# Shaping an antibody against a GntR family transcriptional regulator

Our target, a GntR family transcriptional regulator from Microbacteriaceae, or possibly one domain of it: MLIRLDYASSIGLAEQIAGAVRQSIRDGVLSAGEGLPAARALASVLGVNVHTVFRAYSLLRVAGVVEVRQGRGARVLPPPEELPKDVVDAIEALVRGAASRGVVRQQLIRYLEEMS

Our starting antibody Fv: VH: EVQLVESGGGLVQPGGSLRLSCAASGFTFSIGAMHWVRQAPGKGLEWVASINLGDGSTSYADSVKGRFTISADTSKNTAYLQMNSLRAEDTAVYYCARNRFSDYGGRGTVYAGGFGYWGQGTLVTVSS VL: DIQMTQSPSSLSASVGDRVTITCRASQSISYWLAWYQQKPGKAPKLLIYSATSLESGVPSRFSGSRSGTDFTLTISSLQPEDFATYYCQQMFGLPFTFGQGTKVEIK

Backbone model:
């Protein structure tokens, strides 16, 4: 896993670490079930505050990319299961119907967020 | 050009103290980490200590905890290793090392994955 | 602590030989492994970072690979300047441990 921190970037360091992990997973370098470095070890190598690494791992956990277990550190999760086929089919029909009527994708997303 | 130069090695009696310095040049000494690695004569490499240049936090090998203190003075671009209660088994060449990085126009990028820069080493001999 | 078991401890080879050196980690360390070359009286020199990435200025005859917890440094055609001791190092967890080293000597 290659982590590169750019201190000139407007992107925060925790976000850069989390982004590097996601990129490593996309590239196949880091696989499901593999652990991330211990936070203190990564902080020591990178020369960042350990809480920056904790925040990066928390961002990944909230996004469903890793799990964090007490005493076991962070581990890459399998890719999410696909939605049920009938749900996928309904979503595809919705997207096609919206496109034919000139409804942009962002409008659909906003409407879904407002549903309760 | 990036350079790391150790100094302060020498002959010391068991129980004595010594302070090593690692003077850095050719880059901004304010990001990333510095490390000390030692090598006993005819033996392999052993990581000793690291310091985070950003917040000053430190880590140590169990063999030196409580006896050695790593520090840095970013205004002098220098890292230090204070070695107290020295033992014969501390006899080694001591190297300072740094992560891979690039420094364009005073803005640095720090890479994980290897110690890209090493000093020439300074010999510490602990003997009666 | 993460143990790095390096093999062989020494080998003899001729110029032009293909040389392979292995490190095995006692647990998964992902790609957090570096390879160093050290000549007598000199500091270690980084060859490979992140298990497989060639450091700038290192000849392309050097390569690194990973299979699970096994890591390999390969020199495809040994040159006179390659006679040295080689070390792996993990940086996945503290303490940052090294392998015991592999001395490559002239046959």
């Amino acid at each position: 896993m290659l982590i590169r921190l750019d201190y000139a970037s407007s992107i925060g360091l925790a976000e850069q670490i989390a982004g590097a992990v996601r990129q490593s997973i996309r590239d196949g370098v880091l696989s499901a079930g593999e652990g991330l470095p211990a936070a203190r070890a990564l902080a020591s190598v990178l020369g960042v505050n350990v809480h920056t690494v904790f925040r990066a791992y928390s961002l990944l956990r909230v996004a469903g990319v890793v799990e964090v277990r007490q005493g076991r550190g962070a581990r890459v999760l399998p890719p999410p299961e696909e939605l049920p086929k009938d749900v996928v089919d309904a979503i595809e029909a919705l997207v096609r119907g919206a496109a034919s009527r000139g409804v942009v994708r962002q409008q659909l997303i906003r409407y879904l967020e407002e549903m309760s | 050009e990036v350079q790391l130069v150790e100094s302060g090695g020498g002959l010391v009696q068991p129980g004595g103290s010594l302070r090593l310095s690692c003077a850095a040049s050719g880059f901004t000494f304010s990001i990333g980490a510095m490390h000390w690695v030692r090598q006993a004569p005819g033996k392999g490499l052993e990581w000793v200590a690291s310091i985070n240049l950003g917040d000053g936090s430190t880590s140590y090998a169990d063999s030196v905890k409580g006896r050695f203190t790593i520090s840095a003075d970013t205004s002098k671009n220098t890292a230090y290793l204070q070695m107290n209660s020295l033992r014969a088994e501390d006899t080694a060449v001591y190297y300072c090392a740094r992560n891979r990085f690039s420094d364009y126009g005073g803005r640095g990028t720090v890479y994980a994955g290897g110690f890209g820069y090493w000093g020439q080493g300074t010999l510490v001999t602990v003997s009666s | 602590d993460i143990q790095m078991t390096q093999s062989p401890s020494s080998l003899s080879a001729s110029v032009g030989d293909r040389v392979t050196i292995t490190c095995r980690a006692s647990q998964s360390i992902s790609y957090w492994l570096a390879w160093y070359q050290q000549k007598p009286g000199k500091a270690p020199k980084l060859l490979i970072y992140s298990a497989t990435s060639l450091e700038s200025g290192v000849p392309s005859r050097f390569s690194g690979s990973r299979s699970g917890t096994d890591f390999t440094l390969t020199i495809s055609s040994l040159q006179p300047e390659d006679f040295a001791t080689y070390y792996c190092q993990q940086m996945f967890g503290l303490p940052f441990t090294f392998g015991q080293g592999t001395k490559v000597e002239i046959k």

Let's look at the site. The antibody's CDR-H3 pairs backbone to backbone with the target's N-terminal stretch, at Ile3, Leu5 and Tyr7. CDR-L3 covers target Gly35 to Pro37 and the helix beginning at Arg40, while CDR-H2 meets the loop beyond.

From here on, antibody residues carry H: or L: for the heavy or light chain, and target residues have no prefix. Numbering is sequential along each chain. However plausible they look, all these structures and binding effects are computed predictions, not measurements.

## 1. L:Ser30Leu, L:Phe92Leu and L:Gly93Leu

We begin with three leucines. In CDR-L3, L:Phe92 rests on Gly35, Leu36 and Pro37, and L:Gly93 grazes Ala41. In CDR-L1, L:Ser30 brushes Leu30, Glu34 and Gly35.

The combination is expected to reduce affinity sharply, so we keep the starting design. No reliable bound arrangement emerges, leaving no contacts to explain why. Losing the flat ring or crowding the glycine's position could contribute.

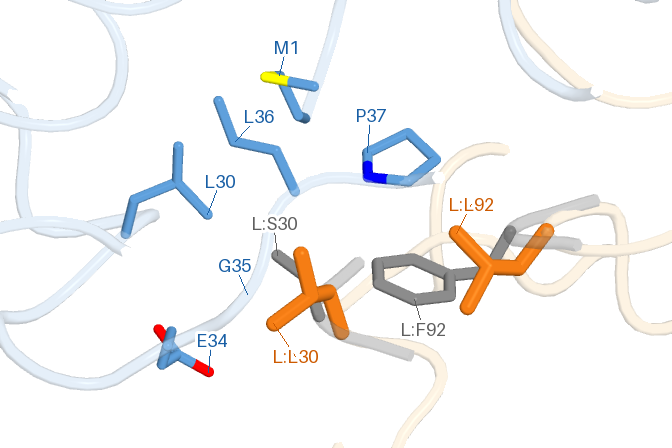
L:Phe92Leu and L:Ser30Leu near Leu30 and Glu34 to Pro37, with old side chains gray, new ones orange and target residues blue. Each close-up shows one of several predicted models, with close polar atoms joined by dashes; the text goes by what most predictions agree on, which may be fewer bonds.

## 2. H:Gly32Asp, H:Asn99Gly and L:Ser28Asp

H:Asn99, in CDR-H3, touches Val45 and hydrogen-bonds to its backbone. H:Gly32 skims Tyr7, Leu46 and Gly47, and L:Ser28 just reaches Glu34.

These substitutions are expected to reduce affinity and are dropped. H:Gly99 makes no lasting contact, and both aspartates remain peripheral. Although H:Phe29 gains contact with Tyr7, CDR-H3 loses its backbone bonds to Leu5 and Tyr7, suggesting a loosened loop.

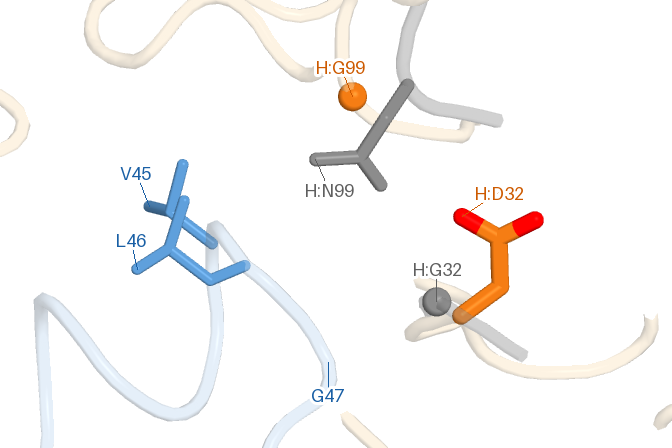
H:Gly32Asp and H:Asn99Gly beside Val45, Leu46 and Gly47.

## 3. H:Gly108Ile

Further along CDR-H3, H:Gly108 shares a backbone hydrogen bond with Tyr7.

Isoleucine is expected to enhance affinity, and this design becomes the current lead. The bond survives, and the new side chain lies against Tyr7, probably burying more nonpolar surface.

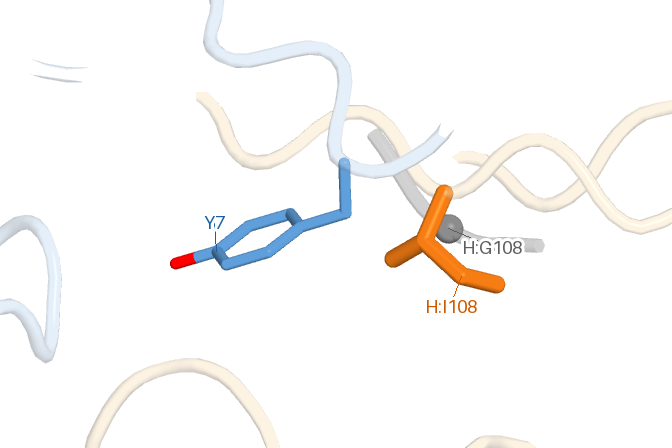
H:Gly108Ile beside Tyr7.

## 4. H:Ile31Trp

Tyr7 also meets H:Ile31 of CDR-H1. What happens with tryptophan there?

We expect reduced affinity, so isoleucine stays. Tryptophan still touches Tyr7, and CDR-H2 gains contacts, but H:Val110 leaves Tyr7, while H:Ala112 loses Leu46 and its backbone bond to Ile3. The bulky ring may displace CDR-H3.

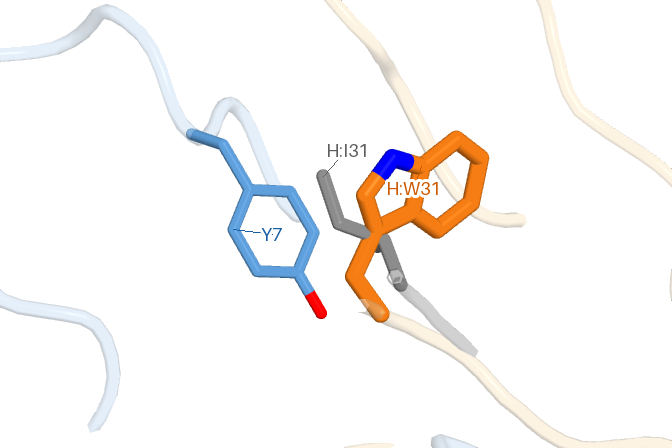
H:Ile31Trp next to Tyr7.

## 5. H:Asp55Asn and L:Phe92Tyr

H:Asp55, in CDR-H2, hydrogen-bonds to Asn49. L:Phe92 covers Gly35 to Pro37 and, in the current lead, shares a backbone bond with Ala38.

This pair is expected to reduce affinity greatly, and we discard it. H:Asn55 hardly reaches Asn49, and H:Arg107 loses Ala8. L:Tyr92 keeps the ring contacts and bonds to the Leu36 backbone, but lacks the Ala38 bond. This trial alone cannot separate the two substitutions.

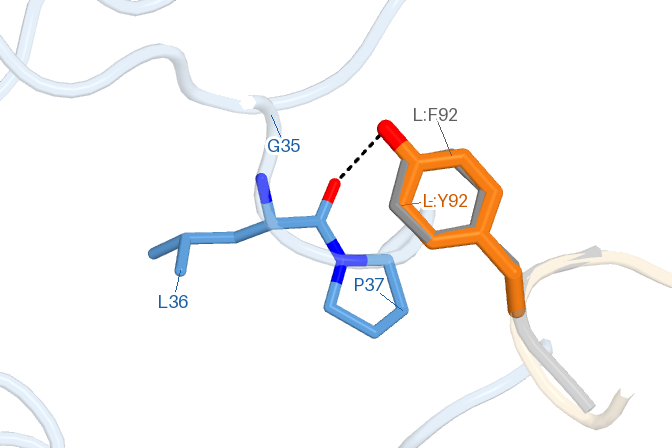
L:Phe92Tyr against Gly35, Leu36 and Pro37.

## 6. H:Thr109Tyr

Within the paired stretch of CDR-H3, H:Thr109 leans on Arg4.

Tyrosine is expected to reduce affinity and is set aside. It touches both Arg4 and Asp6, so the contacts don't explain the loss. Perhaps beta-branched threonine better supports an extended backbone.

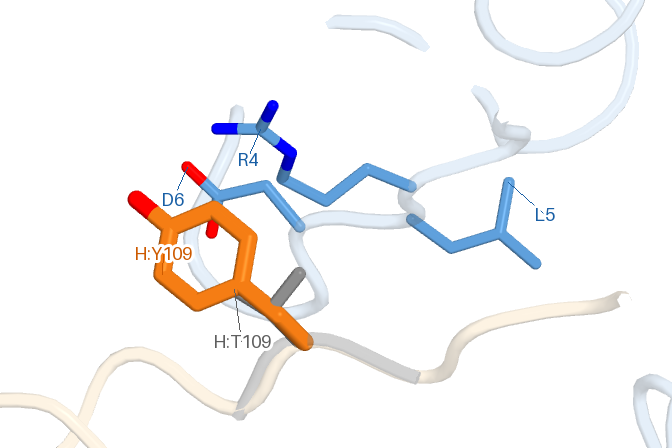
H:Thr109Tyr alongside Arg4, Leu5 and Asp6.

## 7. L:Phe92Tyr

Now we take this substitution alone, again replacing the phenylalanine that covers Gly35 to Pro37 and bonds to Ala38.

Predicted affinity is essentially unchanged, and phenylalanine stays. Tyrosine preserves those contacts and adds a bond to the Leu36 backbone, without evident benefit. The loss in trial 5 therefore probably comes from H:Asp55Asn or from the combination.

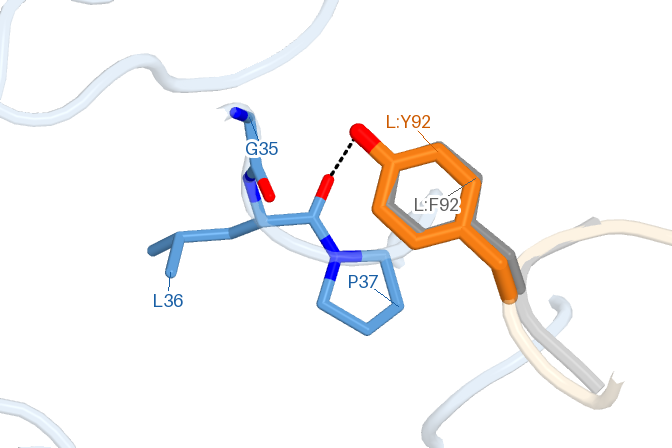
L:Phe92Tyr with Gly35 to Pro37.

## 8. H:Asn52Val, H:Tyr111Gln and H:Ala112Ser

H:Asn52, in CDR-H2, touches Gly47 and bonds to the Val48 backbone. In CDR-H3, H:Tyr111 lies over Leu2 and Arg4, while H:Ala112 contacts Leu46 and pairs with the Ile3 backbone.

Together, these are expected to enhance affinity, and all three enter the current lead. H:Val52 fits against Gly47 and Val48, and H:Gln111 retains Arg4. H:Ser112 gives up Leu46 but keeps the pairing and adds a side-chain bond to the Ile3 backbone. That bond or valine's nonpolar fit may help, though neither is tested alone.

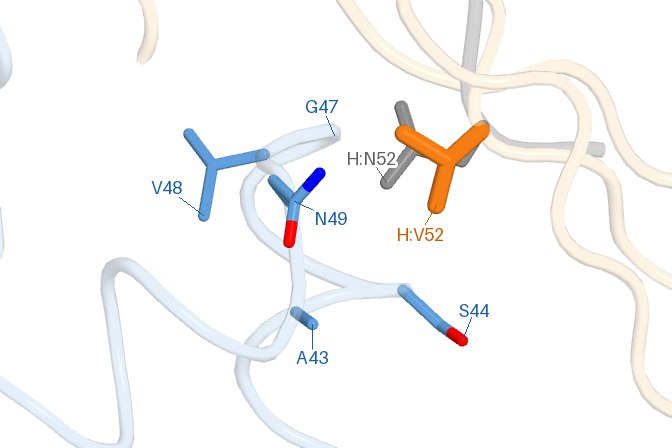
H:Asn52Val near Ala43, Ser44 and Gly47 to Asn49.

## 9. L:Phe92Trp

We return to the ring over Gly35 to Pro37, this time with tryptophan.

The expected effect is reduced affinity, so we keep phenylalanine. Tryptophan covers the same residues and makes a backbone bond with Ala38, leaving no obvious defect. A six-membered aromatic ring may simply fit best.

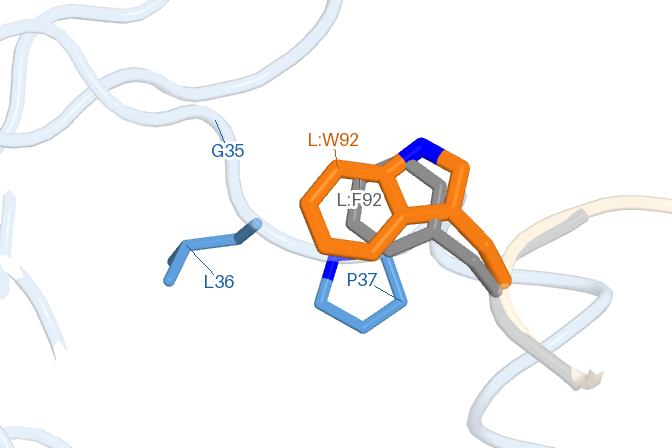
L:Phe92Trp over Gly35, Leu36 and Pro37.

## 10. H:Thr58Asp and L:Ser30Pro

H:Thr58, in CDR-H2, has no persistent target contact, and L:Ser30 only grazes Leu30 and Glu34.

The pair is expected to enhance affinity, and both join the current lead. L:Pro30 settles against Leu30 and Glu34, the H:Asp58 backbone bonds to Arg40, and H:Ser59 bonds to Ser44. Meanwhile, H:Val110 loses Leu46 and L:Met91 loses Val45. Proline may stiffen its loop, and aspartate may suit the positive Arg40, but we cannot divide the credit.

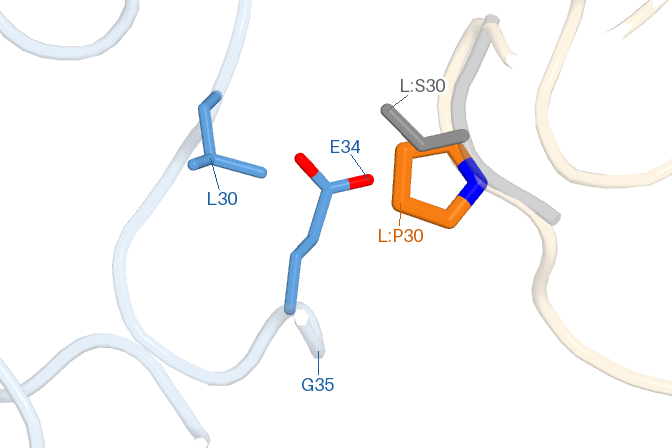
L:Ser30Pro beside Leu30, Glu34 and Gly35.

## 11. L:Tyr31Met

Next door in CDR-L1, L:Tyr31 rests on Val29.

Methionine is expected to leave affinity about the same, so tyrosine remains. The new residue keeps Val29 and adds contact and a backbone bond with Met1. Those gains may merely offset the cost of ordering a flexible side chain.

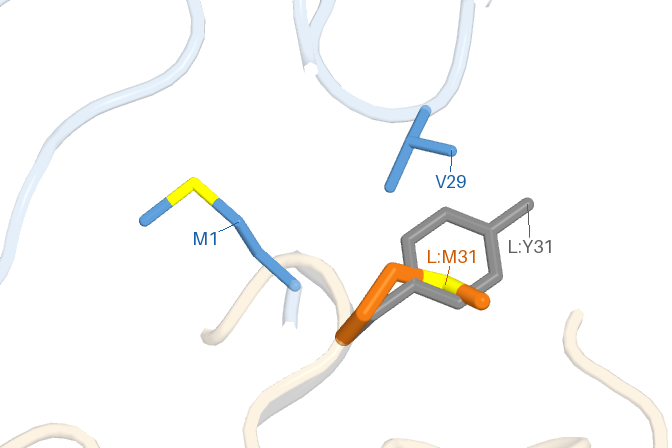
L:Tyr31Met with Met1 and Val29.

## 12. H:Asp55Thr

Here threonine replaces the aspartate that hydrogen-bonds to Asn49.

Expected affinity hardly moves, and the current lead stands. Threonine trades the bond for close packing with Asn49. The negative charge thus seems dispensable; what may matter is staying against Asn49, which asparagine scarcely does in trial 5.

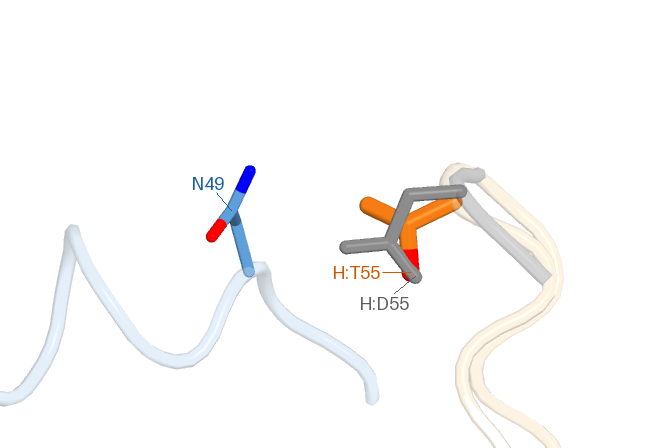
H:Asp55Thr next to Asn49.

## 13. H:Val52Ile

H:Val52 sits against Gly47 and Val48, and isoleucine adds one carbon.

No appreciable change in affinity is expected, so valine stays. Isoleucine also reaches Ala43 and Ser44, but the bond from H:Ser59 to Ser44 disappears. The effects plausibly cancel.

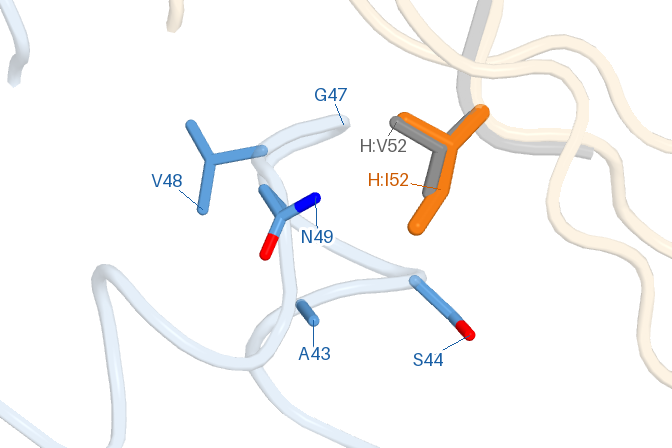
H:Val52Ile among Ala43, Ser44, Gly47 and Val48.

## 14. H:Arg107Asn and L:Ser50Arg

H:Arg107, in CDR-H3, lies against Asp6 and Ala8, forming a salt bridge with Asp6. L:Ser50, in CDR-L2, touches Met1 and bonds to its backbone.

These substitutions are expected to reduce affinity, and neither is kept. H:Asn107 only brushes its partners, while L:Arg50 contacts Met1 and Leu2 without the hydrogen bond. Neighboring contacts reshuffle, apparently without making up for the lost polar interactions.

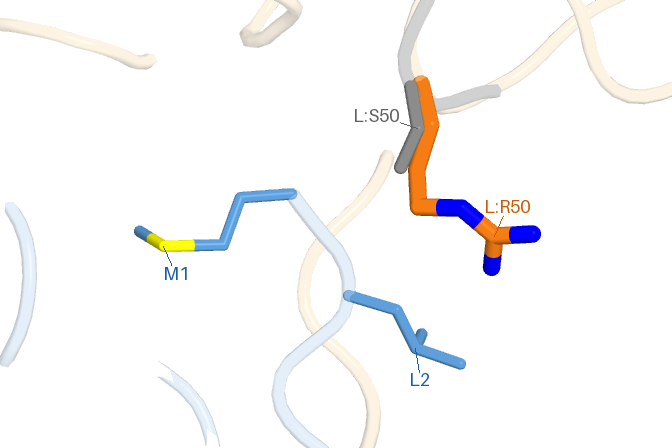
L:Ser50Arg beside Met1 and Leu2.

## What this target wants

The best design overall comes from trial 10: VH: EVQLVESGGGLVQPGGSLRLSCAASGFTFSIGAMHWVRQAPGKGLEWVASIVLGDGSDSYADSVKGRFTISADTSKNTAYLQMNSLRAEDTAVYYCARNRFSDYGGRITVQSGGFGYWGQGTLVTVSS VL: DIQMTQSPSSLSASVGDRVTITCRASQSIPYWLAWYQQKPGKAPKLLIYSATSLESGVPSRFSGSRSGTDFTLTISSLQPEDFATYYCQQMFGLPFTFGQGTKVEIK

It carries H:Asn52Val, H:Thr58Asp, H:Gly108Ile, H:Tyr111Gln, H:Ala112Ser and L:Ser30Pro. Together they are expected to enhance affinity greatly over the start, and the interface is modelled with confidence.

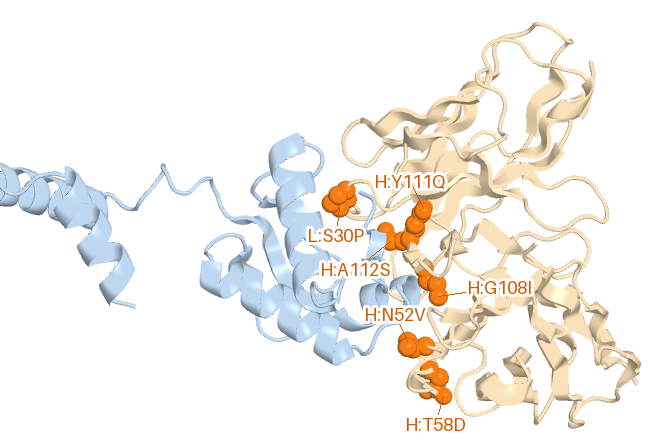
The whole final complex, with the target pale blue, the antibody pale orange and side chains that differ from the start as orange spheres.

So what should you take home? The predictions favor a CDR-H3 whose backbone pairs with Tyr7, Leu5 and Ile3 through H:108, H:110 and H:112. Isoleucine beats glycine at H:108, although its side-chain contact with Tyr7 does not persist in the final model. The favored loop also keeps H:Asn99 on Val45 and a positive H:Arg107 beside Asp6.

In the light chain, the predictions favor phenylalanine or tyrosine at L:92. L:Trp32, L:Leu94 and L:Phe96 supply further nonpolar contact, and L:Arg66 forms a salt bridge with Glu34, though these four go untested.

In CDR-H2, valine or isoleucine suits H:52, and aspartate or threonine suits H:55. Valine's advantage is seen only together with the polar H:Gln111 and H:Ser112, just as L:Pro30 and H:Asp58 are supported only as a pair.

Finally, the predictions argue against tryptophan at H:31 or L:92, tyrosine at H:109, and combinations that give up the L:92 ring or the contacts with Asp6, Val45 or Asn49 from the heavy chain. They favor modest additions that leave the backbone pairing intact.